Nanobody variants against a bacterial MmcQ-like protein

The nanobody covered a surface of strands and loops on a bacterial MmcQ-like protein, where aromatic and aliphatic side chains lay among charged ones. All structures and outcomes here were computed, and none was measured.

Target sequence: MNLNKAKTFCRSLPGAIESVKWGEVLVFTVGEKMFACTDADGESNRISFKVEDERFLELSDRPGFVPAPYLARAKWVMIEDVKTVAEDEAKALLRRSYELVFAKLSKKMQREIGEQV

Starting nanobody: QVQLVESGGGLVQPGGSLRLSCAASGFTFSDDAMTWVRQAPGKGPEWIATISKRGKTFYDDSTKGRFTISRDNAKNTLYLQMTSLKPEDTALYYCAKIGFLLGLEEEGPYDYRGPGTQVTVSS

This is the structural model for those sequences.
Amino acid sequence: MNLNKAKTFCRSLPGAIESVKWGEVLVFTVGEKMFACTDADGESNRISFKVEDERFLELSDRPGFVPAPYLARAKWVMIEDVKTVAEDEAKALLRRSYELVFAKLSKKMQREIGEQV
Amino acid sequence: QVQLVESGGGLVQPGGSLRLSCAASGFTFSDDAMTWVRQAPGKGPEWIATISKRGKTFYDDSTKGRFTISRDNAKNTLYLQMTSLKPEDTALYYCAKIGFLLGLEEEGPYDYRGPGTQVTVSS
Repeated sequence: MNLNKAKTFCRSLPGAIESVKWGEVLVFTVGEKMFACTDADGESNRISFKVEDERFLELSDRPGFVPAPYLARAKWVMIEDVKTVAEDEAKALLRRSYELVFAKLSKKMQREIGEQV
Repeated sequence: QVQLVESGGGLVQPGGSLRLSCAASGFTFSDDAMTWVRQAPGKGPEWIATISKRGKTFYDDSTKGRFTISRDNAKNTLYLQMTSLKPEDTALYYCAKIGFLLGLEEEGPYDYRGPGTQVTVSS
């Protein structure tokens, strides 16, 4: 996988909004809730995203994955270099993060995002 | 053990200047983007400025042109030079690694910020 493809995939998800926060962080949100973030300047190939509670320890122990700094309590992991992960797997992890965040939105918000297609 | 200790706050008249310092330890300071954040009584945290590991600077519009963020990687120290201070700048000022702001969005831990230094702008 490469970082540009990962960003394009995140942008393609229903209702996803890309923005730069605090000058340095590129965030992807659905319903104003983050599901992925990376560096805005493109100088690294890292990306962070939410995982299931039951997968957090497994994924955090995987080579090239760490608990996401500052987000580990929220069960986020970081891929230190997205090039080390197969494209299909990276997309599956990012889609799953989106799904976890989307599922916690209000039913009204979930319906509204579905109607934006 | 990340430690951040702010200093340089105080009481100042409107139009005055202050220089805040943040001493960092327990991590590789030069590898991180660093940020200044303030919190006024009864308000949420407000981002002020970020400096990248390479020294590129970014400012919130409310403080742009009045505040200057800088870093000294040899001393593990972050700075905020404040000028033309206004009463609305009154707040607790603290430094943080930029990931602290991510944690605030997710209601994560505050383990990566200092206790802050009070700035009071009053005539």

Numbering runs sequentially along each chain, without an antibody scheme. At the start, binder W47, T50, L101, L102 and E105 gathered around target W22. CDR2 also reached target G23, E24 and E43, while CDR3 extended over Y70, L71, R73 and W76. Each variant was made from and compared with the reference, the best design up to that point. All mutations were in the binder.

The first variant combined I98->L and Y110->D in CDR3. I98 had rested against target E24 and V25, while Y110 had no lasting contact. The calculation favored the pair, and this variant became the reference. L98 lay against target W22 and V25, and D110 had no steady partner. Binder E106 gained target A74, while binder E105 lost its salt bridge to K21. Leucine may have suited the nonpolar patch better, though neither mutation was tested alone.

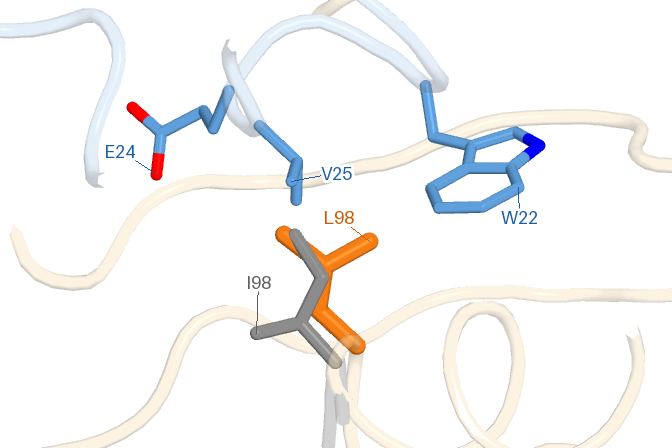
I98->L beside target W22, E24 and V25, with the old side chain gray, the new one orange and target residues blue. The close-ups each come from a single predicted structure, whose polar contacts are dashed; only those that persist from model to model count as bonds in the text.

T50->W and F58->S changed CDR2, where T50 had hydrogen-bonded to the backbone of target W22 and F58 had covered G23 and E24. This variant was predicted to bind far more weakly. It could not be placed reliably on the target, but crowding at position 50 and loss of the ring at 58 were both plausible causes.

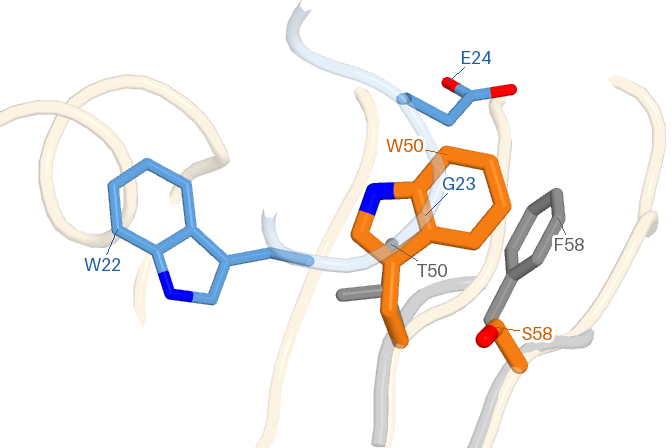
T50->W and F58->S, overlaid on the reference pose near target W22, G23 and E24.

In CDR3, L102->F came with G103->A. L102 had nestled against target W22, M34 and L71, and G103 had grazed Y70 and L71. The calculation disfavored the variant. F102 kept the leucine's partners and added target V25 and C37, while A103 held no steady contact. The contacts did not explain the result, though either larger residue may have strained the loop.

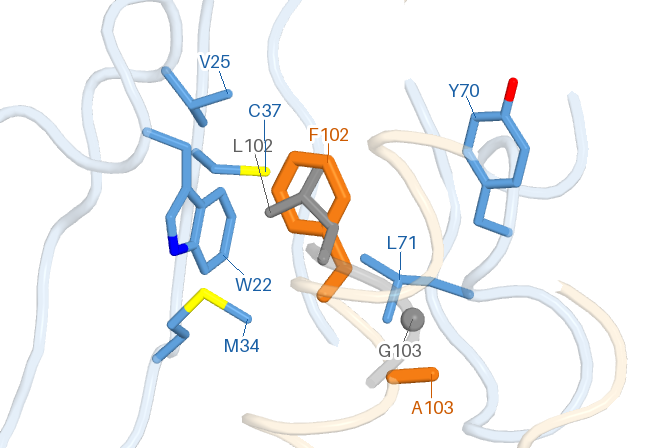
L102->F and G103->A among target W22, V25, M34, C37, Y70 and L71.

S52->H in CDR2 and G99->M in CDR3 replaced small residues that had only brushed target E24 and Y70, respectively. The result was expected to be a weaker binder. H52 lay against target E24 and hydrogen-bonded to D41, and M99 met Y70. Elsewhere, binder E105 regained its salt bridge and binder E106 lost target A74. The new contacts may have come at a cost in loop geometry.

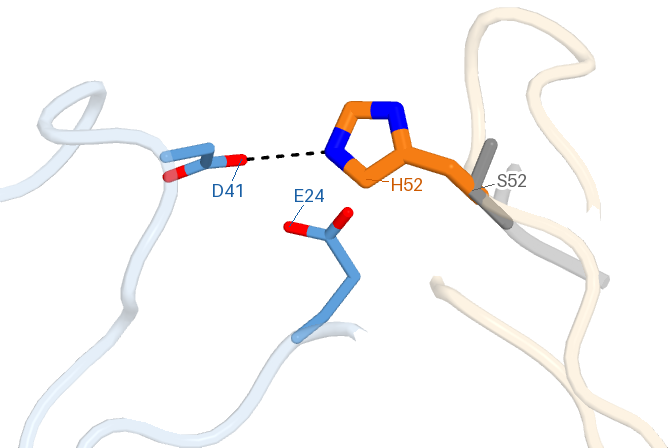
S52->H with target E24 and D41.

F58->Q was paired with G99->I, replacing the ring over target G23 and E24 and the glycine at the edge of target Y70. The calculation strongly disfavored this combination. No dependable complex emerged, perhaps because glutamine lacked the ring's flat surface or because branched isoleucine restricted CDR3.

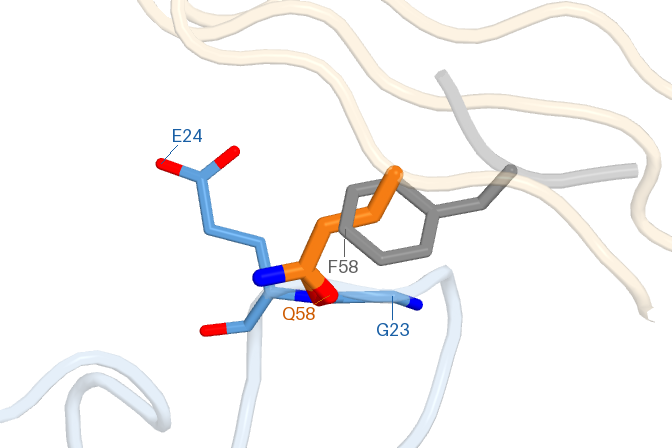
F58->Q with target G23 and E24.

L98->H and G99->R altered neighbors in CDR3. L98 had contacted target W22 and V25, and G99 had skimmed Y70. Much weaker binding was predicted. The binding geometry was uncertain, but polar or charged groups would plausibly be costly to bury against these largely nonpolar residues.

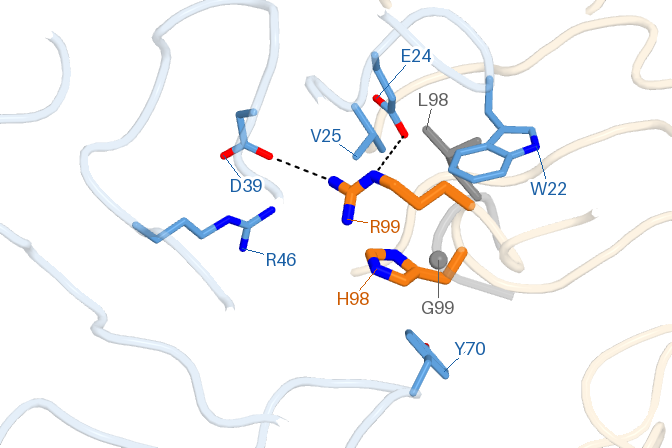
L98->H and G99->R with target W22, E24, V25, D39, R46 and Y70.

Another variant joined S52->Y to E105->D. S52 had lightly touched target E24, while E105 in CDR3 had lain along W22 and M34. The change was computed to be unfavorable. Y52 contacted target E24 and hydrogen-bonded to the W22 backbone, while binder T50 lost its own bond there. D105 had no steady partner, and binder L98 and E106 lost target V25 and M34, respectively. The tyrosine may have displaced existing interactions as it made its own.

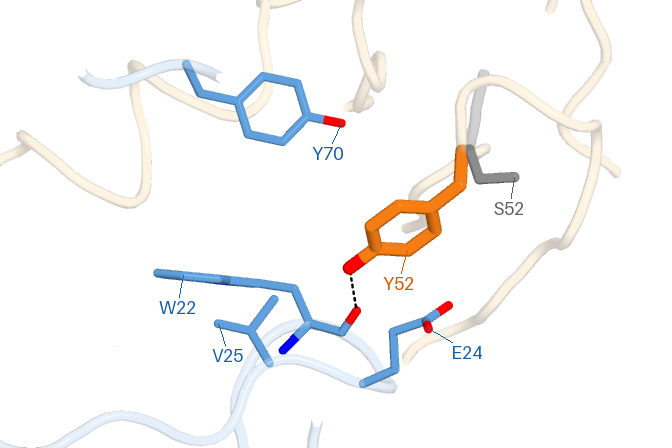
S52->Y near target W22, E24, V25 and Y70, with the reference overlaid on the variant's pose.

R54->D and E105->K each reversed a charge. R54 in CDR2 had formed a salt bridge with target E43, and E105 had leaned on W22 and M34. This variant was expected to be a far weaker binder. Its placement was unreliable, but repulsion of the aspartate by target E43, or of the lysine by target K21, could have contributed.

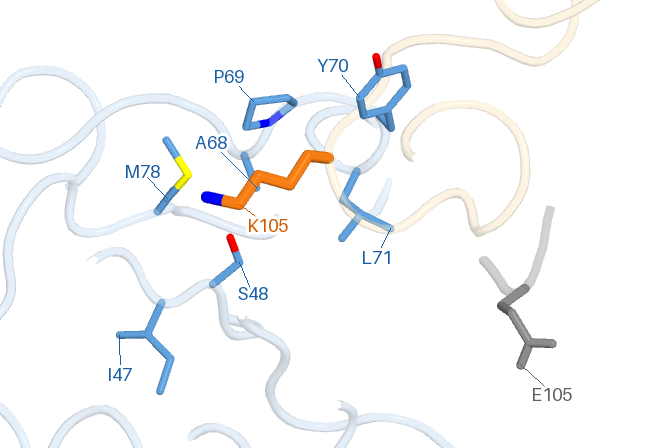
E105->K, overlaid on the reference pose, with target I47, S48, A68, P69, Y70, L71 and M78.

F58->Y and E105->D changed the ring covering target G23 and E24 and the glutamate beside target W22 and M34. The variant was predicted to bind more tightly, and both mutations passed into the reference. Y58 kept the same partners, D105 had no lasting contact, and binder E106 lost target M34. These contacts offered no clear explanation, although a ring with a hydroxyl might have suited the acidic target E24.

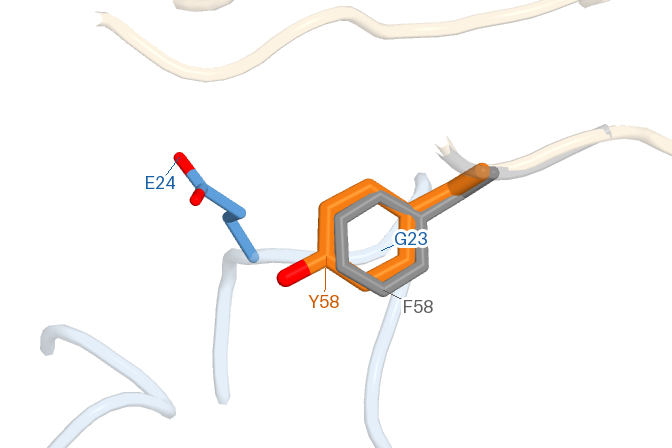
F58->Y beside target G23 and E24.

S52->D and G103->L involved residues with only glancing contacts, S52 with target E24 and G103 with Y70 and L71. The pair was computed to be highly unfavorable. No trustworthy pose was found. An acid near target E24 could have been repelled, and leucine may not have fitted where glycine had.

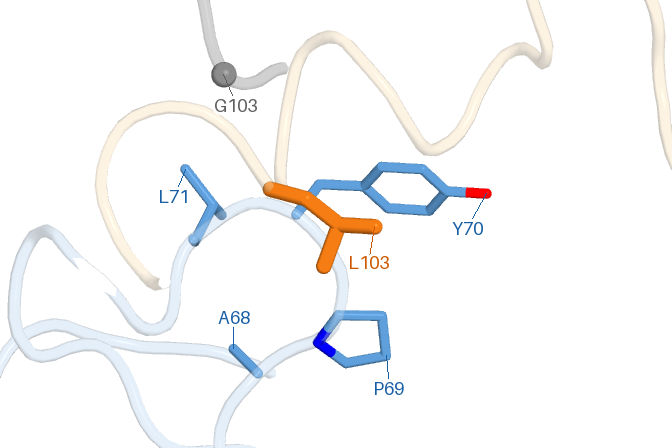
G103->L, overlaid on the reference pose near target A68, P69, Y70 and L71.

D32->Y in CDR1 accompanied G103->P. Both original residues had brushed target Y70, and G103 had also grazed L71. Predicted binding fell sharply. The complex could not be modelled with confidence, leaving tyrosine's bulk and proline's constraint on the backbone as possible causes.

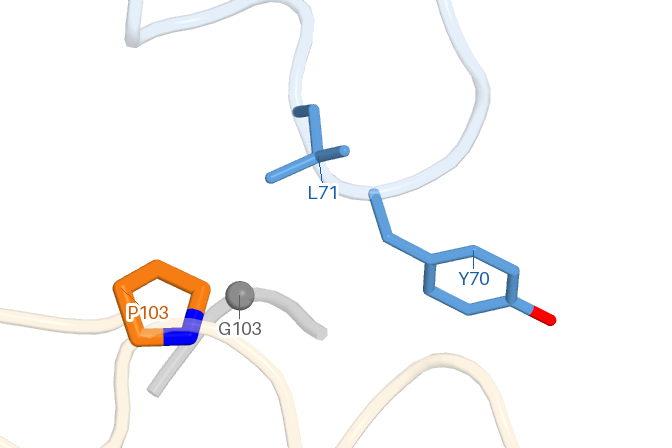
G103->P, overlaid on the reference pose beside target Y70 and L71.

D105->E restored the glutamate, alongside P109->G in CDR3. D105 had lacked a steady partner, and P109 had only skimmed target Y70 and R73. The calculation strongly favored this variant, which became the reference. E105 formed a salt bridge with target K21 and lay against W22 and M34, while the G109 backbone hydrogen-bonded to target R73. Binder E106 gained a salt bridge to target K50 and a hydrogen bond to W76. Binder F100 replaced Y112 against target Y70, and L98 lost target W22. Glutamate's reach and glycine's flexibility may together have let CDR3 settle more closely.

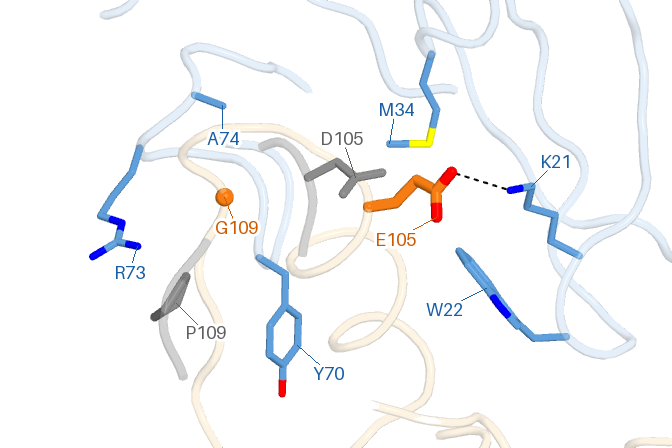
D105->E and P109->G with target K21, W22, M34, Y70, R73 and A74.

R54->Y and G109->Y replaced the salt-bridge partner of target E43 and the glycine bonded to target R73. A much weaker binder was expected. Y54 touched and hydrogen-bonded to target E43, while Y109 lay on R73 and bonded to the A74 backbone. Despite new contacts elsewhere, binder E106 lost its bridge to target K50, and F100 left target Y70. Lost charge pairing at position 54 and a rearranged CDR3 may both have mattered.

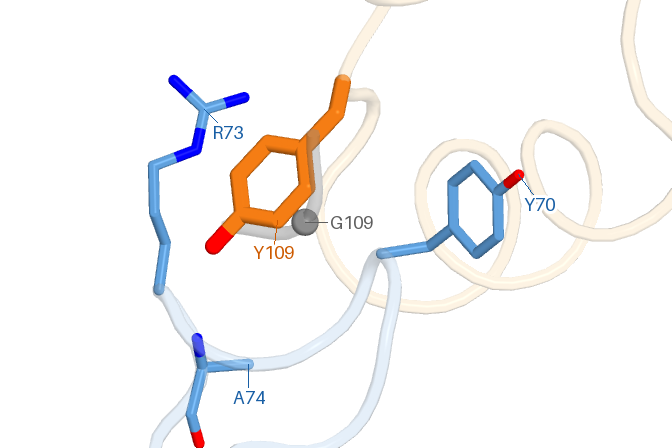
G109->Y near target Y70, R73 and A74, with the reference overlaid on the variant's pose.

G109->L and D111->W changed CDR3 beside target R73, which G109 had bonded through its backbone and D111 had scarcely reached. The variant was predicted to bind more weakly. L109 contacted target L71 and A74, and W111 found no steady partner. Binder D110 lost a backbone hydrogen bond to target Y70, and binder L102 lost V25 and C37, suggesting that the loop had shifted.

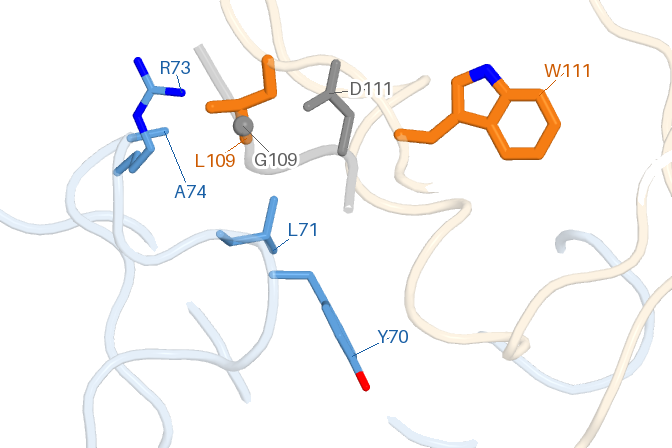
G109->L and D111->W with target Y70, L71, R73 and A74.

T50->W was combined with F100->D in CDR3. T50 had bonded to the backbone of target W22, and F100 had rested on Y70. The calculation disfavored the pair by a wide margin and gave no reliable pose. Tryptophan may have been too large for the threonine's place, and aspartate was probably a poor substitute for a ring against target Y70.

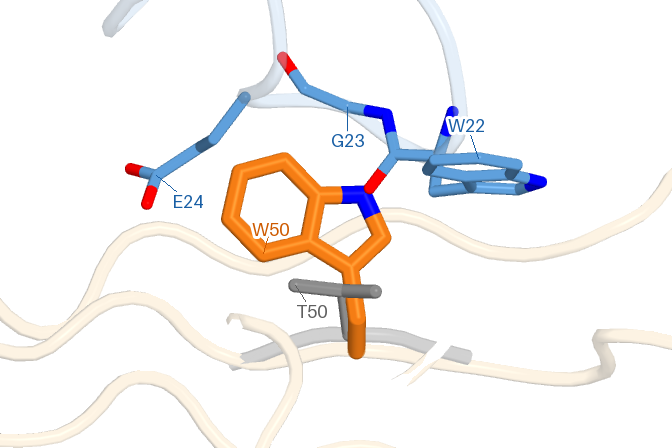
T50->W, overlaid on the reference pose near target W22, G23 and E24.

Y58->I and G109->V introduced branched side chains. In the reference, Y58 had covered target G23 and E24 and hydrogen-bonded to E24, while G109 had bonded to R73. Binding was predicted to be far weaker. I58 kept the packing without the hydrogen bond, and V109 only grazed target R73. Binder E106 lost its bonds to target K50 and W76, and F100 lost target Y70. Nonpolar contacts gained elsewhere apparently did not compensate.

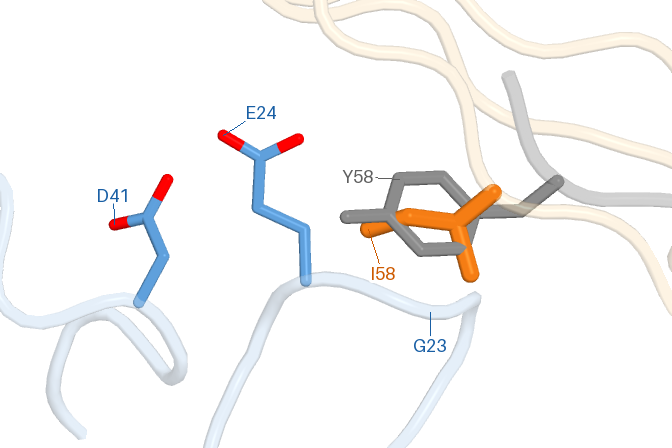
Y58->I with target G23, E24 and D41.

The best design overall was the reference produced by D105->E and P109->G. It differed from the start by F58->Y, I98->L, P109->G and Y110->D, and was expected to be a far stronger binder, with a confidently modelled interface.

Final nanobody: QVQLVESGGGLVQPGGSLRLSCAASGFTFSDDAMTWVRQAPGKGPEWIATISKRGKTYYDDSTKGRFTISRDNAKNTLYLQMTSLKPEDTALYYCAKLGFLLGLEEEGGDDYRGPGTQVTVSS

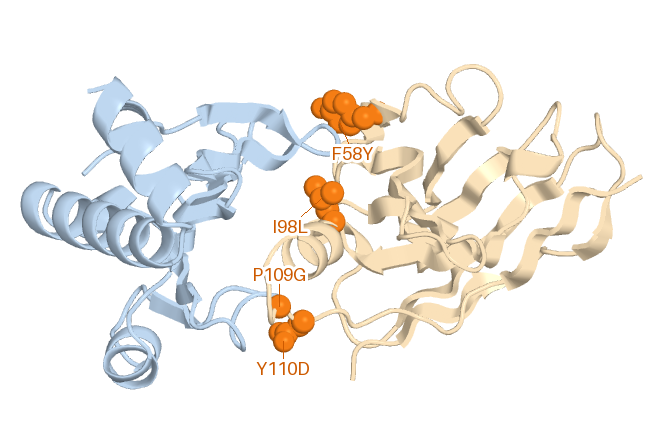
The final complex, with the target pale blue, the binder pale orange and side chains that differ from the start as orange spheres.

The predictions favored a binder with a nonpolar center: W47 and L101 against target W22, L98 against V25, and L102 spanning W22, V25, M34, C37 and L71. Binder K97 and F100 covered target Y70. Around these sat complementary charges, with binder R54, E105, E106 and D110 paired to target E43, K21, K50 and R73, respectively. The favored design also had a small hydrogen-bonding threonine at binder position 50, a tyrosine at 58 over target G23 and E24, and a glycine at 109, where the binder backbone at 109 and 110 bonded to target R73 and Y70.

The calculation disfavored variants that enlarged binder T50, S52, G99, G103 or G109, removed the ring at 58 or 100, or reversed the charges at 54 and 105. Because mutations always came in pairs, these preferences for single positions remained inferences. Overall, the predictions favored keeping the small loop residues small and the charges matched, even where a bulkier side chain offered more contact.